A phenylalanine on a helix, surrounded by methionines and leucines, marks the largely nonpolar site on this target, a Nif11 domain-containing protein from Nostocales. The binder is a nanobody, numbered sequentially along its chain. All structures and changes in binding described here are computed predictions, not measurements.

Target sequence: MNESLNAAQSELQVMEFLAAALQDKVLLDQLMEAMGAKDNAAIITMAVEHGYNFSQESLHQGLTKIFHLMTPIMQEQNLAVSEE

Starting nanobody: QVQLQESGGGLVQAGGSLRLSCAASGNIRQFLAMGWYRQAPGKEREFVAGIAFFGSTRYADSVKGRFTISRDNAKNTVYLQMNSLKPEDTAVYYCAVLQLVPGRGPRLLDYWGQGTQVTVSS

Computed backbone of the complex, before any changes:
Amino acid sequence: MNESLNAAQSELQVMEFLAAALQDKVLLDQLMEAMGAKDNAAIITMAVEHGYNFSQESLHQGLTKIFHLMTPIMQEQNLAVSEE
Amino acid sequence: QVQLQESGGGLVQAGGSLRLSCAASGNIRQFLAMGWYRQAPGKEREFVAGIAFFGSTRYADSVKGRFTISRDNAKNTVYLQMNSLKPEDTAVYYCAVLQLVPGRGPRLLDYWGQGTQVTVSS
């Protein structure tokens, strides 16, 4: 990734690419095959071909955030600890 | 509009097994993730298990090793296999999905089914 994209913009590119793939059966099938093979270079090449630019680190961080979005954020998980 | 229908709950003895199903009204491949949550009377809803569109799974510590989440894309269905059930697993179990809205970045859109009761007797 060149220096014209910062980390936050790179992660947004990951999420926009994933959103596009979820709407395109052919792209989604290709993406799933590359993910099963753990071929991050192929994923990034697909993304570039569709107008999206991100690093392998940003791809990893974006996928990791999906798991955080699956877990409810509970107010009380920090009530006893974060109150001082 | 997404509609979710849970099934497979029931009354079972401790140590027993149940398999929950969640059928979605749309193609489940278009969701970033699907998951199971549960709520016991007088308690807050808690995460149980989730499966991302790329197949990775996540479990609450209280169910690891006993519960397995899976999906069947041909049937648009997500499953929760629950083994070695304990009375503490008694709850209404809800299916939920995570969507990504194109052009607006990631958004958490929680769609919840009506739930299915699981009751584990001692």
């Amino acid at each position: 990734m060149n220096e014209s994209l910062n980390a936050a913009q790179s992660e947004l590119q990951v999420m926009e690419f994933l959103a596009a793939a979820l709407q395109d059966k052919v792209l989604l099938d290709q993406l799933m095959e590359a993910m099963g093979a753990k071929d991050n270079a192929a994923i990034i090449t697909m993304a570039v071909e569709h107008g999206y630019n991100f690093s392998q680190e940003s791809l990893h961080q974006g996928l990791t955030k999906i798991f955080h979005l699956m877990t409810p954020i509970m107010q009380e998980q920090n009530l006893a600890v974060s109150e001082e | 509009q997404v509609q979710l229908q849970e099934s497979g709950g029931g009354l079972v003895q401790a140590g027993g097994s149940l398999r929950l199903s969640c059928a979605a009204s749309g193609n489940i491949r278009q969701f970033l993730a699907m998951g199971w949550y549960r709520q016991a009377p007088g308690k807050e809803r808690e995460f149980v298990a989730g499966i991302a569109f790329f197949g990775s799974t996540r479990y609450a510590d209280s169910v690891k090793g006993r519960f397995t989440i899976s999906r069947d894309n041909a049937k648009n269905t997500v499953y929760l296999q629950m083994n070695s059930l304990k009375p503490e697993d008694t709850a209404v179990y809800y299916c939920a999905v995570l969507q990504l809205v194109p052009g607006r970045g990631p958004r958490l859109l929680d769609y919840w089914g009506q739930g299915t009761q699981v009751t584990v007797s001692s």

In the starting model, the binder's CDR2 lies against target Phe67 and the neighboring nonpolar surface, CDR1 meets target Leu22 and Leu28, and CDR3 reaches target Met15 and Ala19. Each variant is made from, and compared with, the best design so far, called the parent.

## Variant 1: F54L

Phe54 in CDR2 rests against target Met35 and Leu63. Can leucine, also nonpolar, stand in for it?

Result: Predicted affinity decreases sharply, and the variant cannot be placed reliably on the target. The ring's size and flat shape may be needed here.

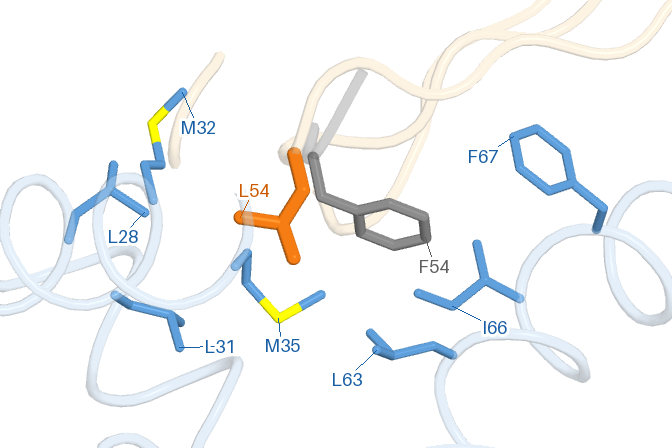
F54L, with the old side chain gray, the new one orange and target residues blue, including Met35, Leu63 and Ile66. The close-ups each come from a single predicted structure, whose polar contacts are dashed; the discussion ignores those that don't recur across predictions.

## Variant 2: T57D

Thr57 in CDR2 only grazes target Phe67. What does a negatively charged aspartate do here?

Result: Predicted affinity is about the same, and the parent stays. Aspartate remains just as peripheral, which may explain the tolerance, though binder Phe53 loses contact with target Met32.

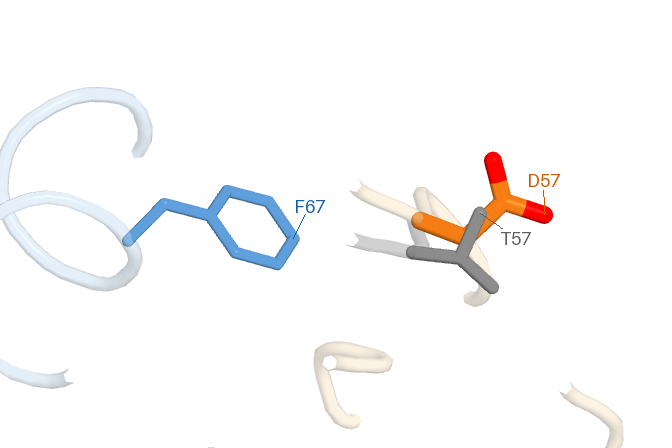
T57D beside target Phe67.

## Variant 3: A33I

Ala33 in CDR1 scarcely reaches target Ile66 and Met70. How does the larger, branched isoleucine fare?

Result: Predicted affinity increases, and A33I joins the parent. Ile33 packs against target Ile66, Phe67 and Met70, probably filling a nonpolar gap. In CDR3, Pro102 gains contact with target Ala19 and Gln23, and the Gly103 backbone hydrogen-bonds to target Glu16.

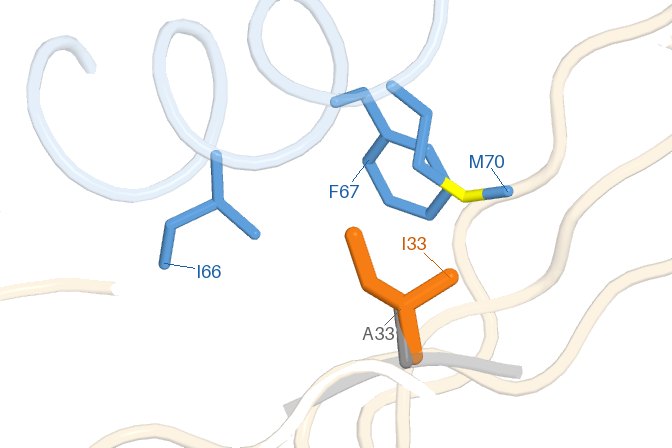
A33I with target Ile66, Phe67 and Met70.

## Variant 4: S56A

Ser56 in CDR2 lies against target Phe67. Does removing its hydroxyl, leaving alanine, matter?

Result: Predicted affinity holds steady, so the substitution is not kept. Alanine touches the same ring, suggesting that the hydroxyl adds little in this parent.

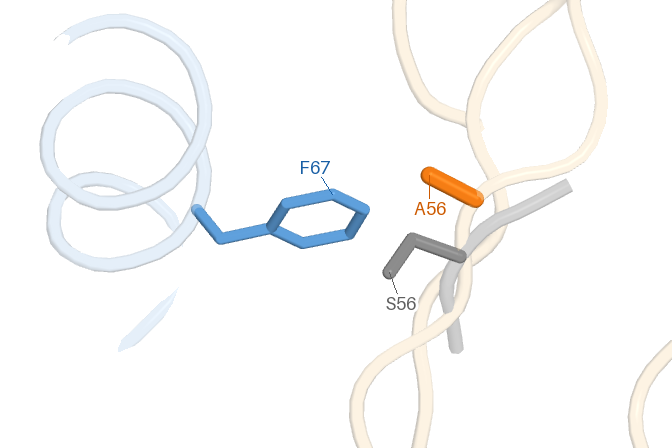
S56A next to target Phe67.

## Variant 5: F53Y

Phe53 in CDR2 sits among target Leu22, Leu28 and Met32. What happens when tyrosine adds a hydroxyl to the ring?

Result: There is little change in predicted affinity, and the parent stands. Tyr53 keeps those contacts, presumably because the ring is preserved, and binder Phe54 gains target Leu18.

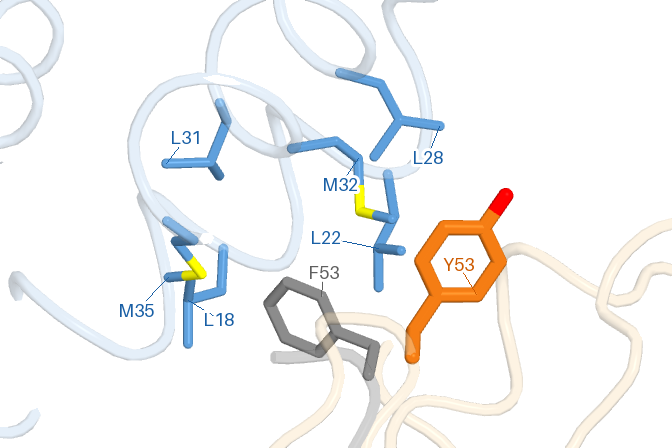
F53Y among target residues including Leu22, Leu28 and Met32.

## Variant 6: I51D

Ile51 in CDR2 makes only glancing contact with target Phe67. Can this position take an aspartate?

Result: Predicted affinity decreases greatly, with no dependable model of the complex. The contacts do not explain this. In nanobodies this residue usually points into the core, so a buried charge may disturb the support for CDR2.

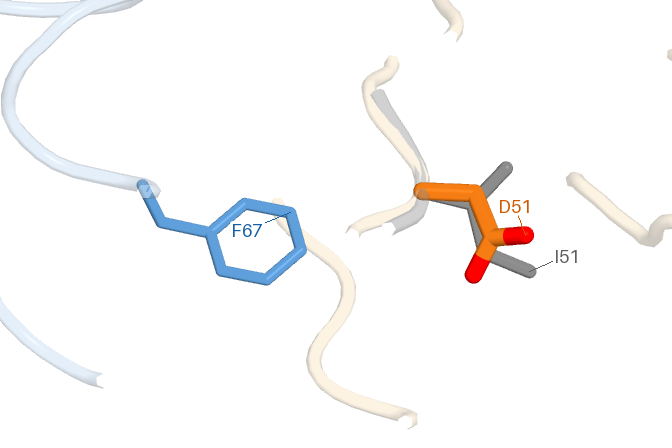
I51D laid onto the parent's pose, near target Phe67.

## Variant 7: G50A

Gly50 in CDR2 is barely within reach of target Phe67. What does adding a methyl group do?

Result: Predicted affinity stays about level, and glycine is retained. Ala50 meets target Met70 and nearby residues gain contacts, but binder Ile33 and Ser56 come off target Phe67. The gains and losses may cancel.

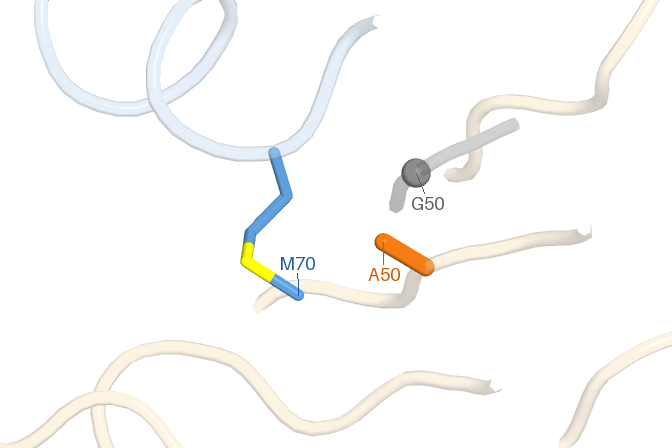
G50A beside target Met70.

## Variant 8: F53L

The parent's Phe53 contacts target Leu22, Leu28 and Met32. Is a leucine enough for this patch?

Result: Predicted affinity decreases, so Phe53 stays. The binder shifts, and Leu53 keeps target Leu28 and Met32, but both it and binder Leu32 lose target Leu22. Since tyrosine is tolerated, an aromatic ring seems to supply the reach needed.

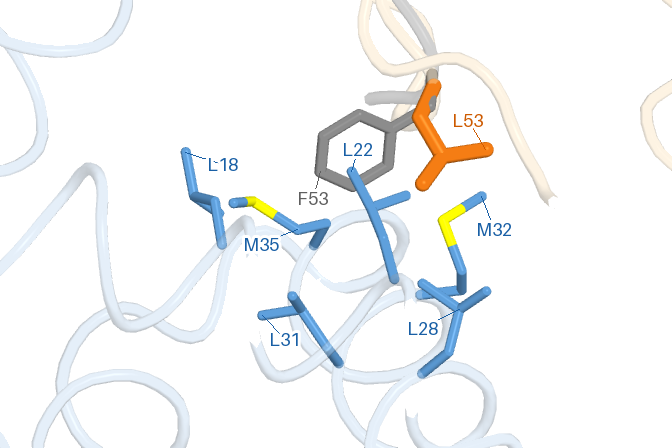
F53L with target residues including Leu22, Leu28 and Met32.

## Variant 9: V101K

Val101 in CDR3 just brushes target Ala19. How does a long, positively charged lysine compare?

Result: Predicted affinity increases, and V101K is carried forward with A33I. Lysine itself hardly touches the target, so its contacts do not explain the gain. The effect may be indirect: the binder shifts, bringing its Ile33 to target Leu69, its Phe54 to target Ile66 and its Arg58 to target Met70, while losing some packing on target Phe67 and Met70 elsewhere.

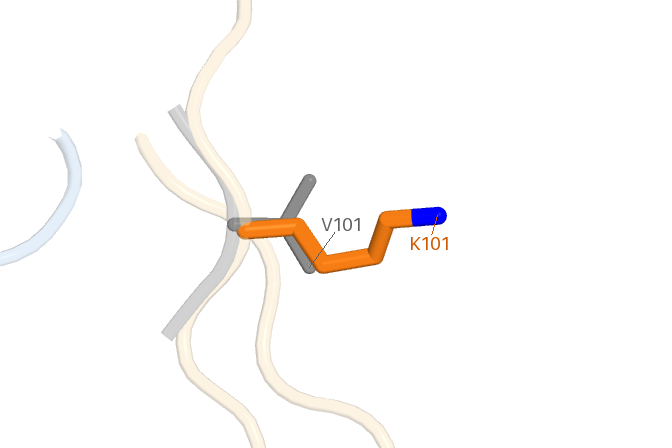
V101K, with no target residue close enough to be drawn.

## Variant 10: P106V

Pro106 in CDR3 leans on target Met15 and Glu16. Does valine, which constrains the backbone less, make a difference?

Result: Predicted affinity is essentially unchanged, and proline remains. Valine has the same partners, so the proline ring appears dispensable.

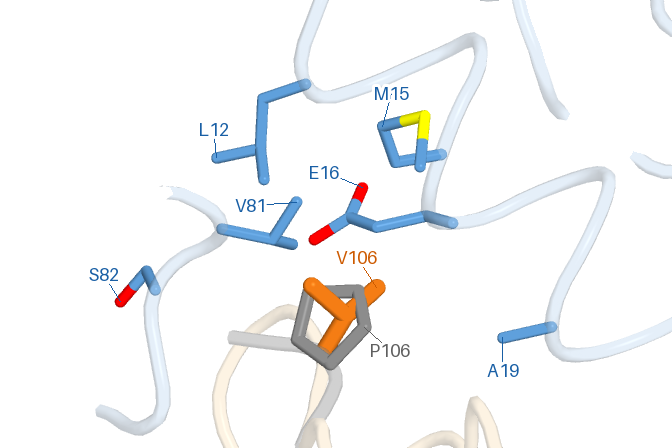
P106V near target residues including Met15 and Glu16.

## Variant 11: I33Q

Binder Ile33 now packs against target Ile66, Leu69 and Met70. What follows if glutamine brings a polar amide here?

Result: A large decrease in predicted affinity leaves Ile33 in place. In a shifted pose, Gln33 hydrogen-bonds to the backbone of target Ile66 and keeps target Met70, but loses target Leu69. That bond probably cannot repay the cost of burying an amide among nonpolar groups.

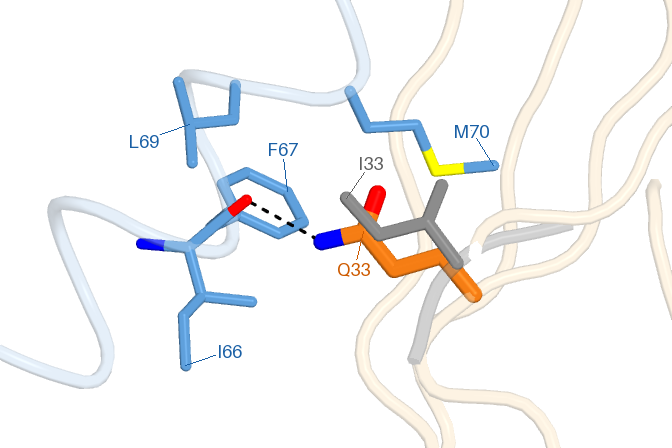
I33Q with target Ile66, Phe67, Leu69 and Met70.

## Variant 12: G50W

In this parent, Gly50 lightly touches target Met70. How does tryptophan, the largest side chain, fare?

Result: Predicted affinity decreases steeply, no trustworthy pose emerges, and the variant is dropped. With alanine tolerated earlier, there is likely room for a methyl group but not a double ring.

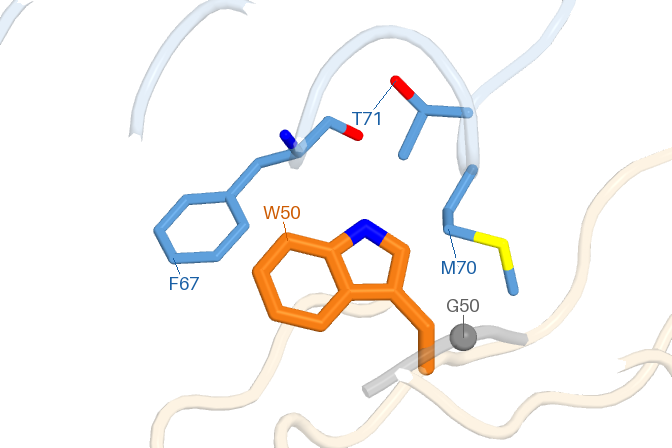
G50W with target Phe67, Met70 and Thr71.

## Variant 13: R58M

Arg58 in CDR2 stretches along target Phe67, Met70 and Thr71. Can methionine, long but uncharged, do the same job?

Result: Predicted affinity decreases, and arginine stays. The binder moves, Met58 lacks the contact with target Met70, and binder Phe53 loses target Met35. New packing elsewhere apparently fails to replace what arginine's length or polar tip provides.

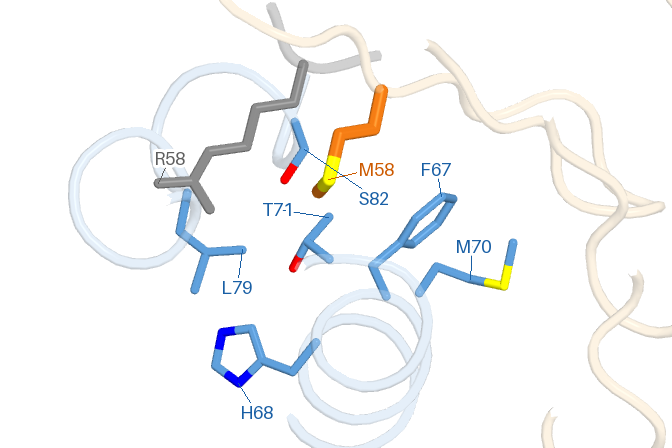
R58M near target residues including Phe67, Met70 and Thr71.

## Variant 14: A52G

Ala52 in CDR2 now has only faint contact with target Ile66 and Met70. What does trimming it to glycine do?

Result: The decrease in predicted affinity is large, the bound arrangement is uncertain, and Ala52 is kept. Such faint contacts do not account for this; glycine may loosen the loop that presents binder Phe53 and Phe54.

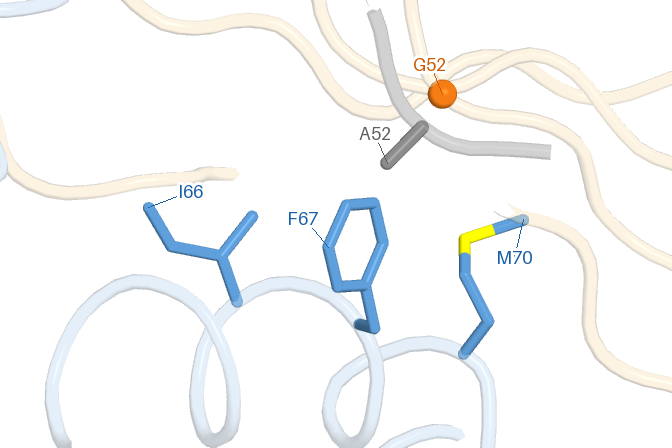
A52G with target Ile66, Phe67 and Met70.

## Variant 15: R58T

Binder Arg58 still spans target Phe67, Met70 and Thr71. How does the short, polar threonine compare?

Result: Predicted affinity decreases, and the parent is unchanged. The pose shifts, and Thr58 keeps target Phe67 and Met70 but misses Thr71. Neither replacement covers the whole patch, which suggests that arginine's reach matters.

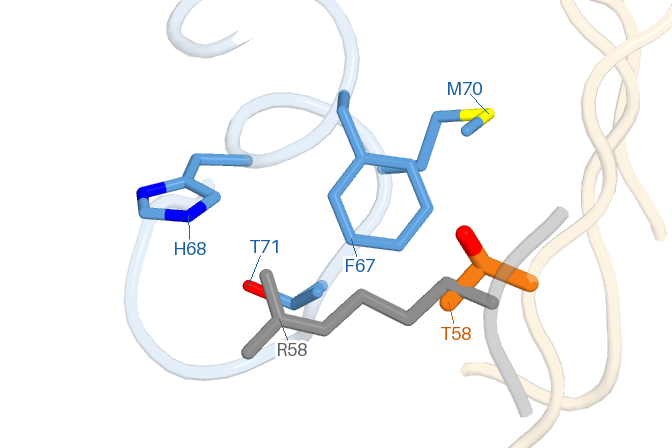
R58T with target Phe67, His68, Met70 and Thr71.

## Variant 16: P106I

Binder Pro106 contacts target Met15 and Glu16. Does the extra bulk of isoleucine change anything?

Result: Predicted affinity hardly moves, so proline stays. Ile106 additionally reaches target Leu12, and binder Tyr37 meets target Gln75. As with valine, the position seems permissive, and added contacts need not improve predicted binding.

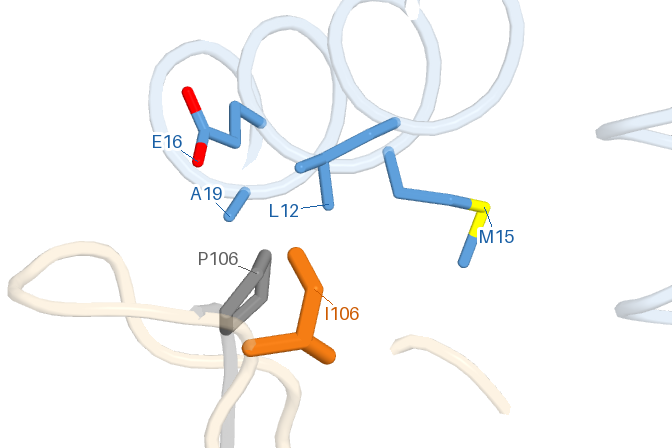
P106I with target Leu12, Met15, Glu16 and Ala19.

## Variant 17: S56A

With V101K in the parent, binder Ser56 only skims target Phe67 and Met70. What does alanine do in this setting?

Result: Predicted affinity increases, and S56A is kept. Ala56 packs against target Phe67. Binder Arg29 leaves target Gln23 for Leu28 and a salt bridge with target Asp29, though it also nears the like charge of target Lys25. Alanine may help now because it restores packing lost in the shifted pose, whereas in variant 4 serine already supplies that contact.

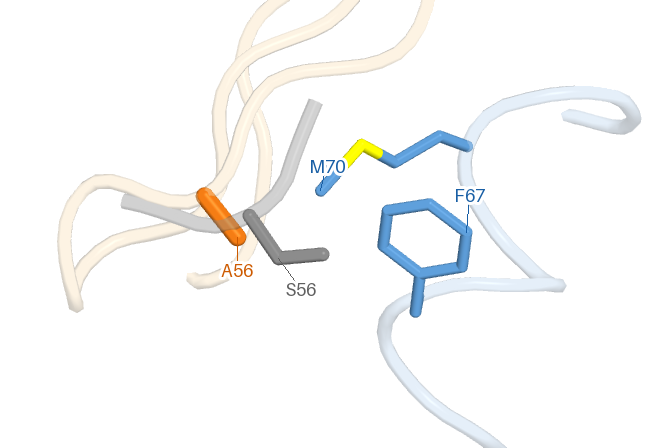
S56A with target Phe67 and Met70.

## The final design

The best design combines A33I, V101K and S56A. Its predicted affinity is far higher than that of the start, and its interface is modelled with moderate confidence.

Final sequence: QVQLQESGGGLVQAGGSLRLSCAASGNIRQFLIMGWYRQAPGKEREFVAGIAFFGATRYADSVKGRFTISRDNAKNTVYLQMNSLKPEDTAVYYCAVLQLKPGRGPRLLDYWGQGTQVTVSS

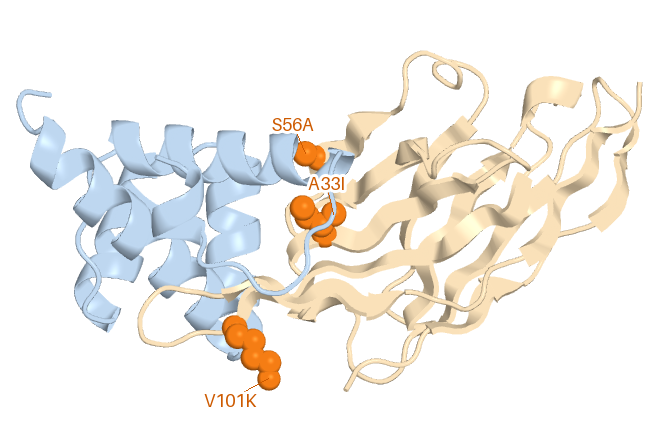
The whole final complex, with the target pale blue, the binder pale orange and side chains that differ from the start as orange spheres.

## What this target wants

The predictions favor closely fitted nonpolar side chains at the center of the interface. These are an aromatic ring at binder position 53 across target Leu22, Leu28 and Met32, phenylalanine at 54 against target Met35, Leu63 and Ile66, and isoleucine at 33 against target Ile66, Leu69 and Met70. Alanine at 56 suits target Phe67 once lysine occupies binder position 101.

Polar contacts border this center. Arginine is favored at binder position 58, where the final model has it hydrogen-bonding to target His68, Thr71 and the Phe67 backbone. Binder Arg29, framework Tyr37 and the CDR3 backbone add polar links, and binder Leu98, Leu100 and Leu108 add packing, though no substitution tests these directly.

Binder positions 57 and 106 tolerate the changes tried. The predictions argue against leucine in place of either CDR2 ring, a polar amide at 33, a shorter residue at 58 and great bulk at 50. They also disfavor aspartate at 51 and glycine at 52, positions that hardly touch the target but probably hold the binding loop in shape.